The target was a CAP domain-containing protein from a Microthrixaceae bacterium: MKTRAKTLLLVPVLAFLLAGCEGGEFARSIQLTNQYREAHGVHVVLNNATLQAKAQNWAEVLAAEGRLVHSNLAEGAGGGWHALGENLAMASSIDEAQQLFVNSPSHRRTLVSSRYNQVGVGVATRGGRYYVVQVFGG

The starting binder was a nanobody: QVQLQESGGGLVQPGGSLRLSCAASGSDTIFDEMGWYRQAPGKQRELVAAIKVDGRTKYADSVKGRFTISRDNAKNTVYLQMNSLKPEDTAVYYCTALDAAISALYWGQGTQVTVSS

Here is the predicted structure of the unmutated complex.
């Protein structure tokens, strides 16, 4: 709550920027999402750098707070969208987060919506848990 | 599929009024929040006004006292009454609708408002 700790951010921020987010976790989430979409007859979503930055920033907020709350979708996504959608999960692995999305009707509806053609994924870790944010746009 | 259709834009003289409407179709959902954003040429898109399903409203400082947002939940429609229009209100106005249950934000195609100077 009040431990918005000044010191904690120095070490985790460096680790997130260099290893955790680019090492495959973000790419795995997109891969699993596109496997699911193709299995359901929906076109793939392509990575969008602006959505990825929004999703990553929000994942870091969620991990810092230790809870799931949706972002303001009107902020940080850039212009030109007719629809934006967001999935959040807290899980022990990327594969588990994806399973949570598939097993939730509301998250699943976002995963397979044909109105989206782009995605950005953010991943942050805290306390052995992954905070995964997917922001879809179309 | 959810679609938002704006209407009511046009050309108006300074000091004049316009009323924008935006109807949502393709869903029986009562949206948790509906609103209006605007974008002038060369500017970033900005919030103008928003209204929650319970009637609570939010306005940009630049429009407070001149614009009034309202909604008709039965028609799935949001309105923006714009009074005392100024040249700086010239922009494309975009309707938005938020479905919080699935965290989806929808945008209209936009309607042009031009306040001639």
């Amino acid at each position: 709550m009040k431990t918005r700790a000044k010191t904690l951010l120095l070490v985790p921020v460096l680790a997130f920027l260099l290893a955790g987010c680019e090492g495959g976790e973000f790419a795995r989430s997109i891969q699993l999402t596109n496997q699911y979409r193709e299995a359901h007859g929906v076109h793939v979503v392509l990575n969008n750098a602006t959505l990825q930055a929004k999703a990553q920033n929000w994942a870091e907020v969620l991990a810092a707070e230790g809870r799931l709350v949706h972002s303001n979708l009107a902020e940080g996504a850039g212009g030109g969208w007719h629809a934006l959608g967001e999935n959040l999960a807290m899980a022990s692995s990327i594969d588990e987060a994806q399973q949570l999305f598939v097993n939730s009707p509301s998250h699943r509806r976002t995963l397979v919506s044909s109105r989206y053609n782009q995605v950005g994924v953010g991943v942050a870790t805290r306390g052995g848990r992954y905070y995964v944010v997917q922001v879809f746009g179309g | 599929q959810v679609q938002l259709q704006e209407s009511g834009g046009g050309l108006v003289q300074p000091g004049g009024s316009l009323r924008l409407s935006c109807a949502a179709s393709g869903s029986d959902t009562i949206f948790d929040e509906m609103g209006w954003y605007r974008q002038a040429p060369g500017k970033q898109r900005e919030l103008v006004a928003a209204i929650k399903v319970d009637g609570r409203t939010k306005y940009a400082d630049s429009v407070k006292g001149r614009f009034t947002i309202s909604r008709d939940n039965a028609k799935n429609t949001v309105y923006l009454q714009m009074n005392s229009l100024k040249p700086e209100d010239t922009a494309v106005y975009y309707c938005t609708a938020l479905d919080a249950a699935i965290s989806a934000l929808y945008w209209g195609q936009g309607t042009q408002v031009t306040v001639s100077s």

Residues are numbered sequentially along each chain, without an antibody numbering scheme. All structures and effects described here were computed, not measured, and real binding may differ.

The site comprised a target strand from H82 to E86, the neighbouring loops, and a helix carrying the target's S106, R109 and T110. The binder's CDR3 loop and the framework residue after it lay along the strand, with S103, L105 and W107 forming backbone hydrogen bonds to the target's E86, L84 and H82, respectively. At the periphery, binder Q1 and V2 hydrogen-bonded to target R115, and binder Y37 rested on target A74. Each candidate was compared with the parent sequence, the best design up to that point.

The first candidate carried S103P. Besides its backbone bond to E86, the serine had touched and hydrogen-bonded to target H70. The mutation was expected to enhance affinity. Proline gave up both hydrogen bonds but packed against the target's H70, L73 and E86, suggesting that broader nonpolar contact, perhaps with a stiffer loop, outweighed the loss. This candidate became the parent sequence.

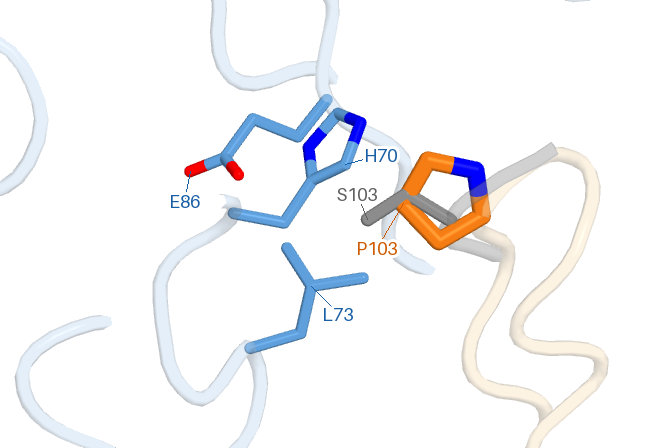
S103P beside target H70, L73 and E86, with the old side chain in gray, the new one in orange and target residues in blue. In every panel, a dashed line is a polar contact in that particular model; some don't hold up in repeat predictions, and the text doesn't count them.

A104M enlarged an alanine that only grazed the target's L73, L84, G85 and Y116. The prediction was a large reduction in affinity. The binder adopted a different pose, in which methionine merely brushed target Q31. The alanine probably occupied a space too tight for a long side chain.

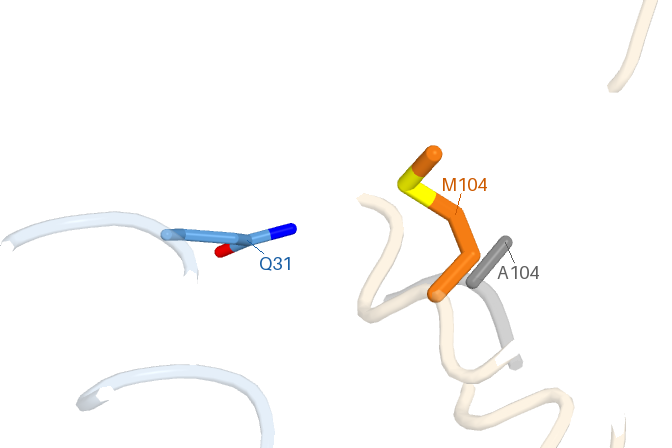
A104M and target Q31, with the parent binder superimposed on the new pose.

Next came A101E, I102Q, L105I and Y106T together. In the parent, A101 skimmed target S106 and I102 leaned on R109, while L105 packed against L73, A74 and L84, and Y106 against A83 and R115. This set was expected to reduce affinity. Q102 gained hydrogen bonds to the target's T110 and S106 backbone, and T106 gained one to R115, but the packing at both positions disappeared, as did side-chain contact between position 105 and L84. The polar bonds may have been poor compensation, though no single mutation could be blamed.

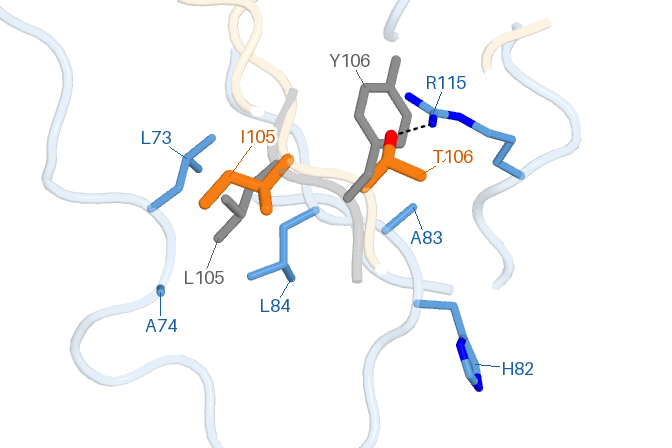
L105I and Y106T with target L73, A74, H82, A83, L84 and R115.

L105G removed the side chain that lay on the target's L73, A74 and L84. Expected affinity fell sharply, and no reliable binding pose emerged. Glycine can still form backbone hydrogen bonds, so the likely causes were lost packing and a floppier strand.

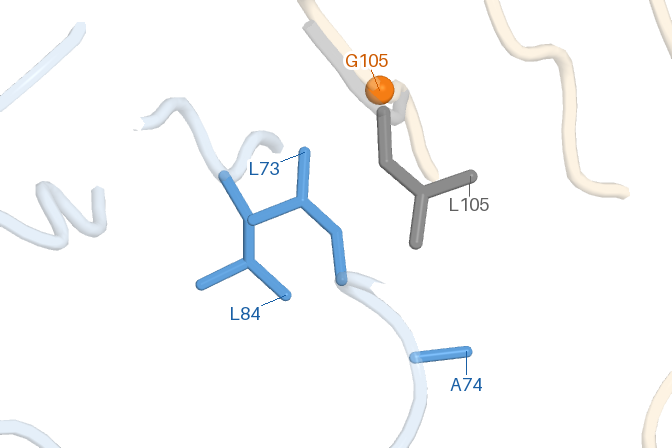
L105G superimposed on the parent's pose, near target L73, A74 and L84.

P103D put an aspartate where proline had contacted target H70, L73 and E86. It was expected to reduce affinity greatly. The aspartate recovered hydrogen bonds to H70 and the E86 backbone, but it lost the L73 packing and placed a negative charge near the E86 carboxylate. Repulsion plausibly added to the cost of the lost contact.

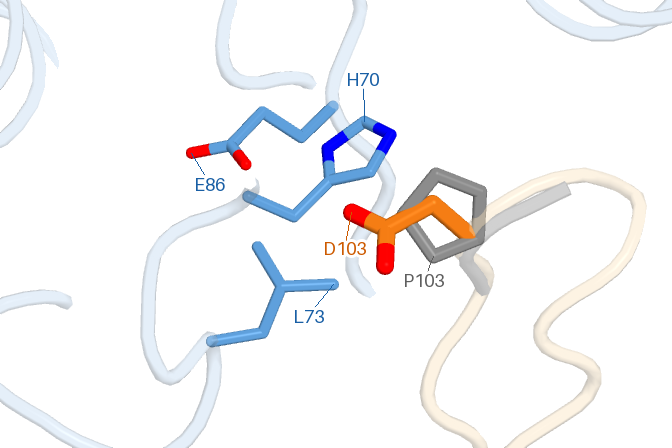
P103D with target H70, L73 and E86.

Another candidate combined A101N, P103Y, A104D and L105I, altering both lightly contacting alanines, the proline on target H70 and the leucine on target L73 and A74. A steep loss of affinity was predicted, with no dependable pose. Forcing a charge into the apparently cramped position 104 was one possible cause, but the four effects could not be separated.

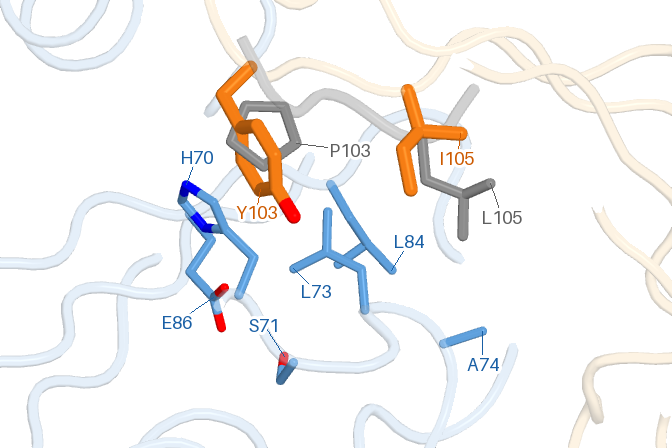
P103Y and L105I with target H70, S71, L73, A74, L84 and E86.

A101S, I102P, P103N and L105V were then tested as a group, replacing the residues that met the target's S106, R109, H70 and A74, among others. The combination was expected to reduce affinity substantially. N103 nevertheless hydrogen-bonded to target E86 and the S71 backbone, while P102 packed on S106 instead of R109 and V105 no longer packed on A74. Those lost contacts may have mattered more than the added bonds.

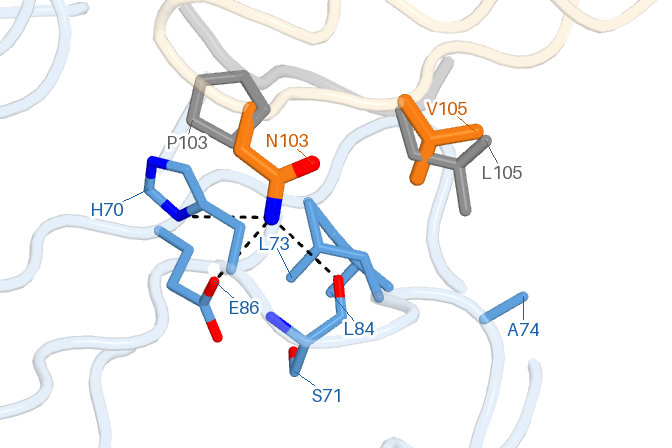
P103N and L105V with target H70, S71, L73, A74, L84 and E86.

I102F and L105W introduced aromatic rings in place of the isoleucine on target R109 and the leucine on target L73, A74 and L84. Predicted affinity dropped far below that of the parent sequence, and the binder could not be placed with confidence. One or both rings may have been too bulky to let CDR3 lie against the strand.

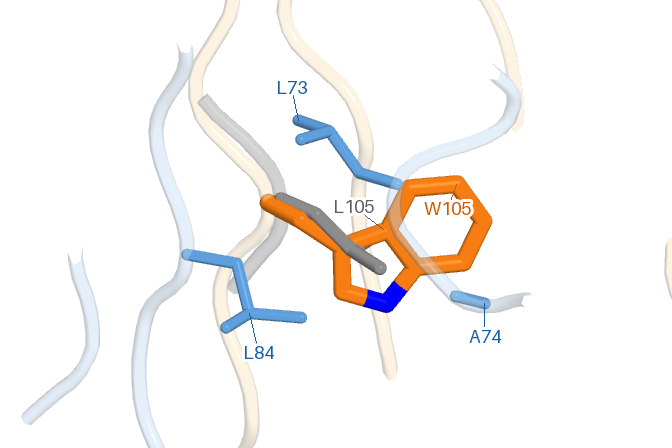
L105W with target L73, A74 and L84.

P103M was paired with L105V, changing the two residues that shared target L73. The expected result was reduced affinity. Methionine packed on H70 and L73 and restored the backbone bond to E86, but neither new side chain packed on the strand, at E86 or L84. A flexible methionine and a shorter valine may have fitted this surface less closely.

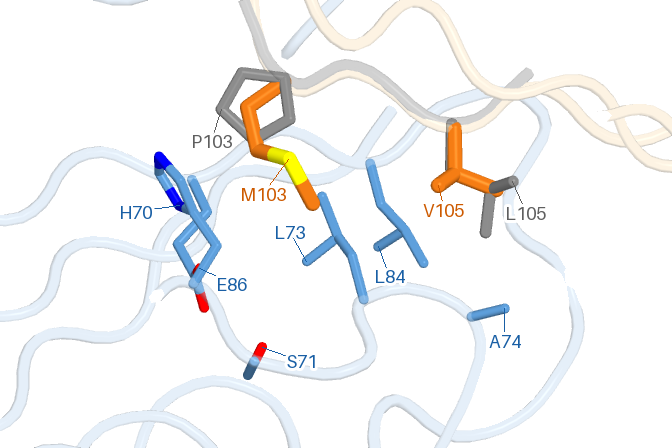
P103M and L105V with target H70, S71, L73, A74, L84 and E86.

A101V and I102V altered the residues facing the target helix, where alanine lightly touched S106 and isoleucine packed on R109. These mutations were also expected to reduce affinity. V101 made no consistent contact, and V102 only grazed the target's E86, S106, R109 and T110. Valine, one carbon shorter than isoleucine, probably reached the helix less well.

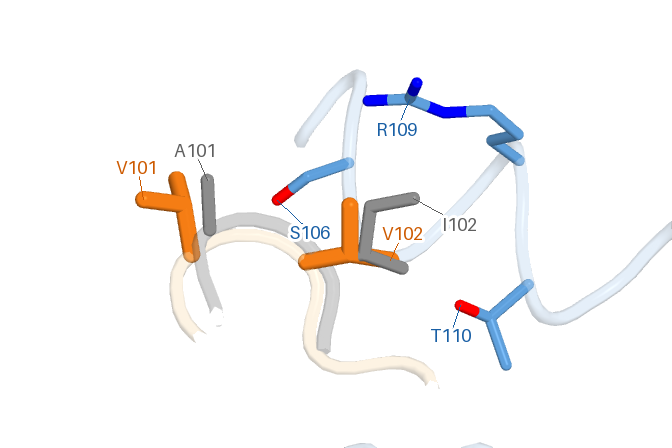
I102V and A101V with target S106, R109 and T110.

P103N was then tried alone, again replacing the proline on target H70, L73 and E86. A large reduction in affinity was expected. Asparagine bonded to H70 and the E86 backbone much as aspartate had, and likewise missed L73. Because asparagine is neutral, charge repulsion was unlikely to be the whole explanation for aspartate; short polar side chains seemed ill suited here.

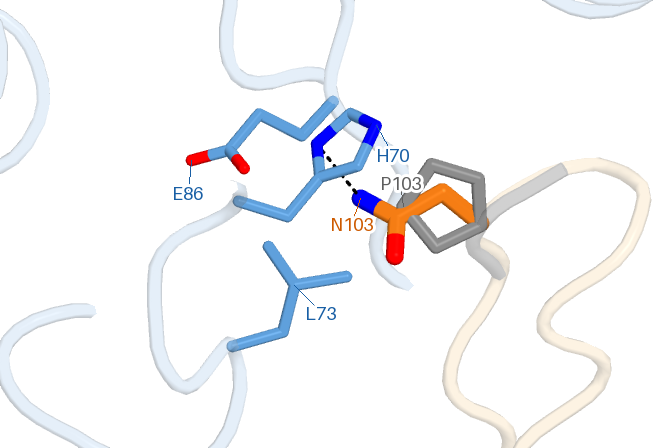
P103N with target H70, L73 and E86.

P103I exchanged the same proline for a branched, nonpolar residue. Affinity was predicted to decline. Isoleucine packed on target H70 and E86 and formed the backbone bond, but it lost L73, and the neighbouring binder I102 lost its packing on R109. Shape appeared to matter as well as hydrophobicity.

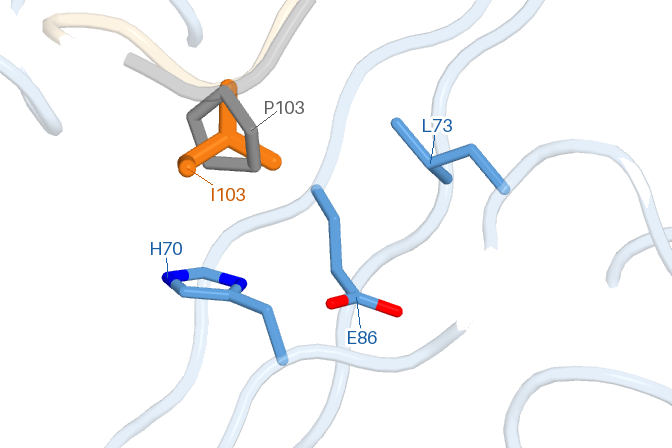
P103I with target H70, L73 and E86.

L98F and P103W changed a leucine with no regular target contact and, once more, the proline. The pair was expected to enhance affinity. Tryptophan kept all of proline's packing partners, regained the backbone bond to target E86 and added a hydrogen bond to the S71 backbone, presumably through its ring NH. Binder I102 now packed on target S106 too, although L105 stopped packing on L84. Since F98 stayed clear of the target, tryptophan was the likelier contributor, but it was not tested alone. Both mutations entered the parent sequence.

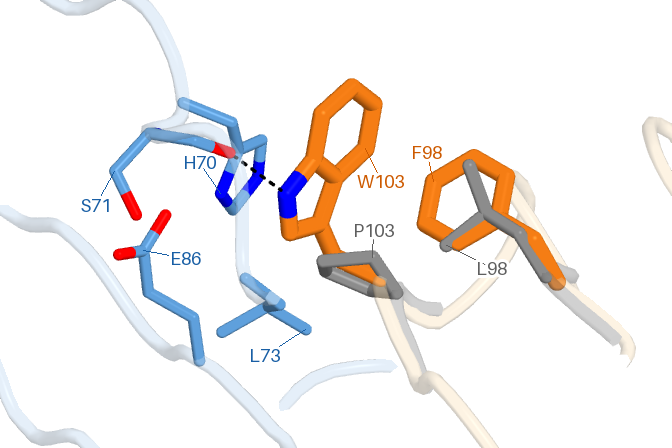
P103W and L98F with target H70, S71, L73 and E86.

W103L replaced the tryptophan that spanned target H70, L73 and E86 and bonded to S71. It was expected to reduce affinity severely, and no credible pose was found. Leucine offers neither a broad ring nor a side-chain hydrogen bond donor, which may explain why it could not stand in.

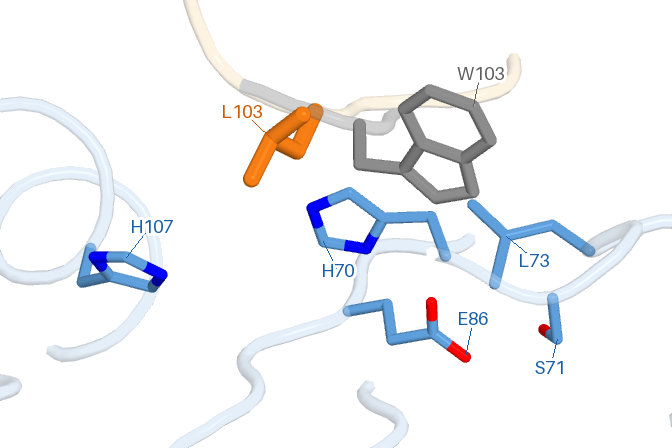
W103L with target H70, S71, L73, E86 and H107.

L105K put a charged residue in place of the leucine, which now packed on target L73 and A74. Expected affinity was essentially unchanged. Lysine lost A74 but retained L73 and the backbone bond to L84, while binder W107 gained packing on L84 and binder R45 bonded to the target's W81 backbone. The hydrocarbon stem of lysine probably did part of leucine's job. The parent sequence kept leucine.

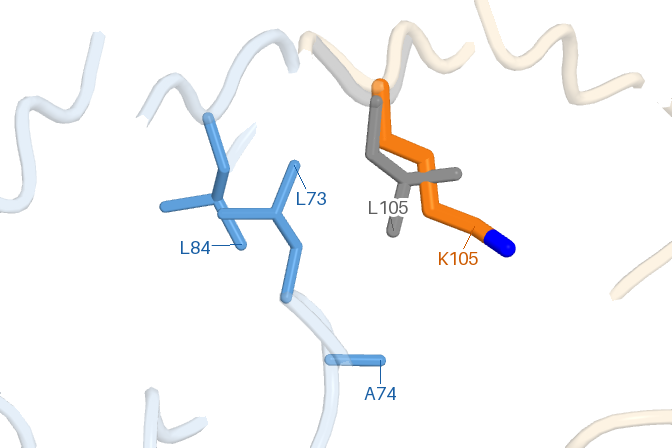
L105K with target L73, A74 and L84.

A101S and Y106R replaced the alanine near target S106 and the tyrosine lying on target A83 and R115. Together they were expected to reduce affinity markedly, and the pose became uncertain. Losing the aromatic ring and bringing a positive charge up to R115 was a plausible cause, although the serine could not be ruled out.

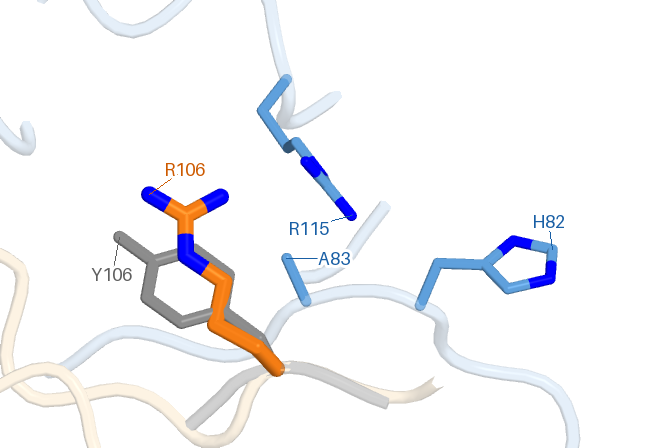
Y106R superimposed on the parent's pose, near target H82, A83 and R115.

D28T and T29I in CDR1, R56G in CDR2 and D99E in CDR3 all changed residues that had no stable contact with the target. This candidate was expected to enhance affinity. E99 formed a salt bridge with target R109, probably because glutamate reaches one carbon farther than aspartate. Binder Q1 also hydrogen-bonded to target R115, and binder W107 gained packing on A74. The other three mutated positions remained out of contact, so the salt bridge was the most evident explanation, though indirect effects were possible. All four mutations were retained.

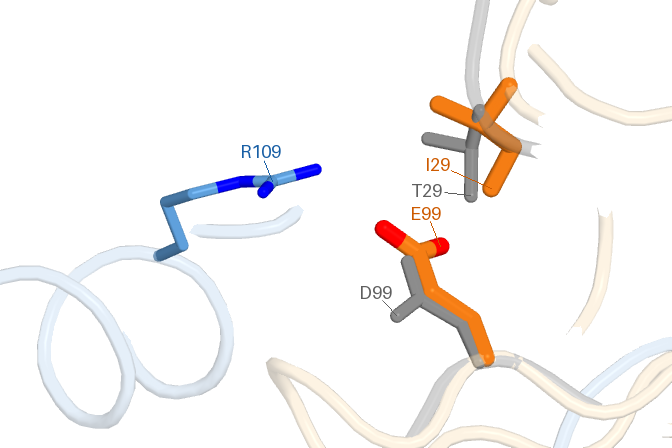
D99E and T29I, with target R109.

The best design overall therefore carried D28T, T29I, R56G, L98F, D99E and S103W. Its interface was modelled with confidence, and its expected affinity was far higher than that of the starting nanobody.

Its sequence was: QVQLQESGGGLVQPGGSLRLSCAASGSTIIFDEMGWYRQAPGKQRELVAAIKVDGGTKYADSVKGRFTISRDNAKNTVYLQMNSLKPEDTAVYYCTAFEAAIWALYWGQGTQVTVSS

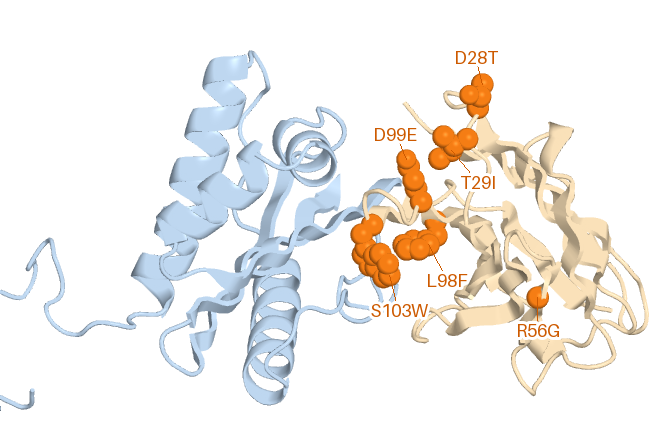
The final complex, with the target in pale blue, the binder in pale orange and side chains that differ from the start as orange spheres.

For this target, the predictions favored a binder whose positions 103, 105 and 107 paired through their backbones with the target's E86, L84 and H82. The best design had tryptophan at 103 to cover H70, L73 and E86 and bond to S71; proline was a useful alternative. Position 104 favored alanine, and 105 needed a side chain able to lie on L73, with leucine and lysine about equal. Isoleucine at 102 and glutamate at 99 engaged the target helix through packing and a salt bridge to R109. Tyrosine at 106 covered A83 and R115, while tryptophan at 107, left unmutated, rested on A74, W81 and H82.

The predictions argued against aspartate, asparagine, isoleucine or leucine at 103, a long side chain at 104 and glycine at 105. With less certainty, because the mutations came in groups, they also disfavored replacing I102 or Y106 and placing tryptophan at 105. New hydrogen bonds generally did not raise expected affinity when they came at the expense of packing.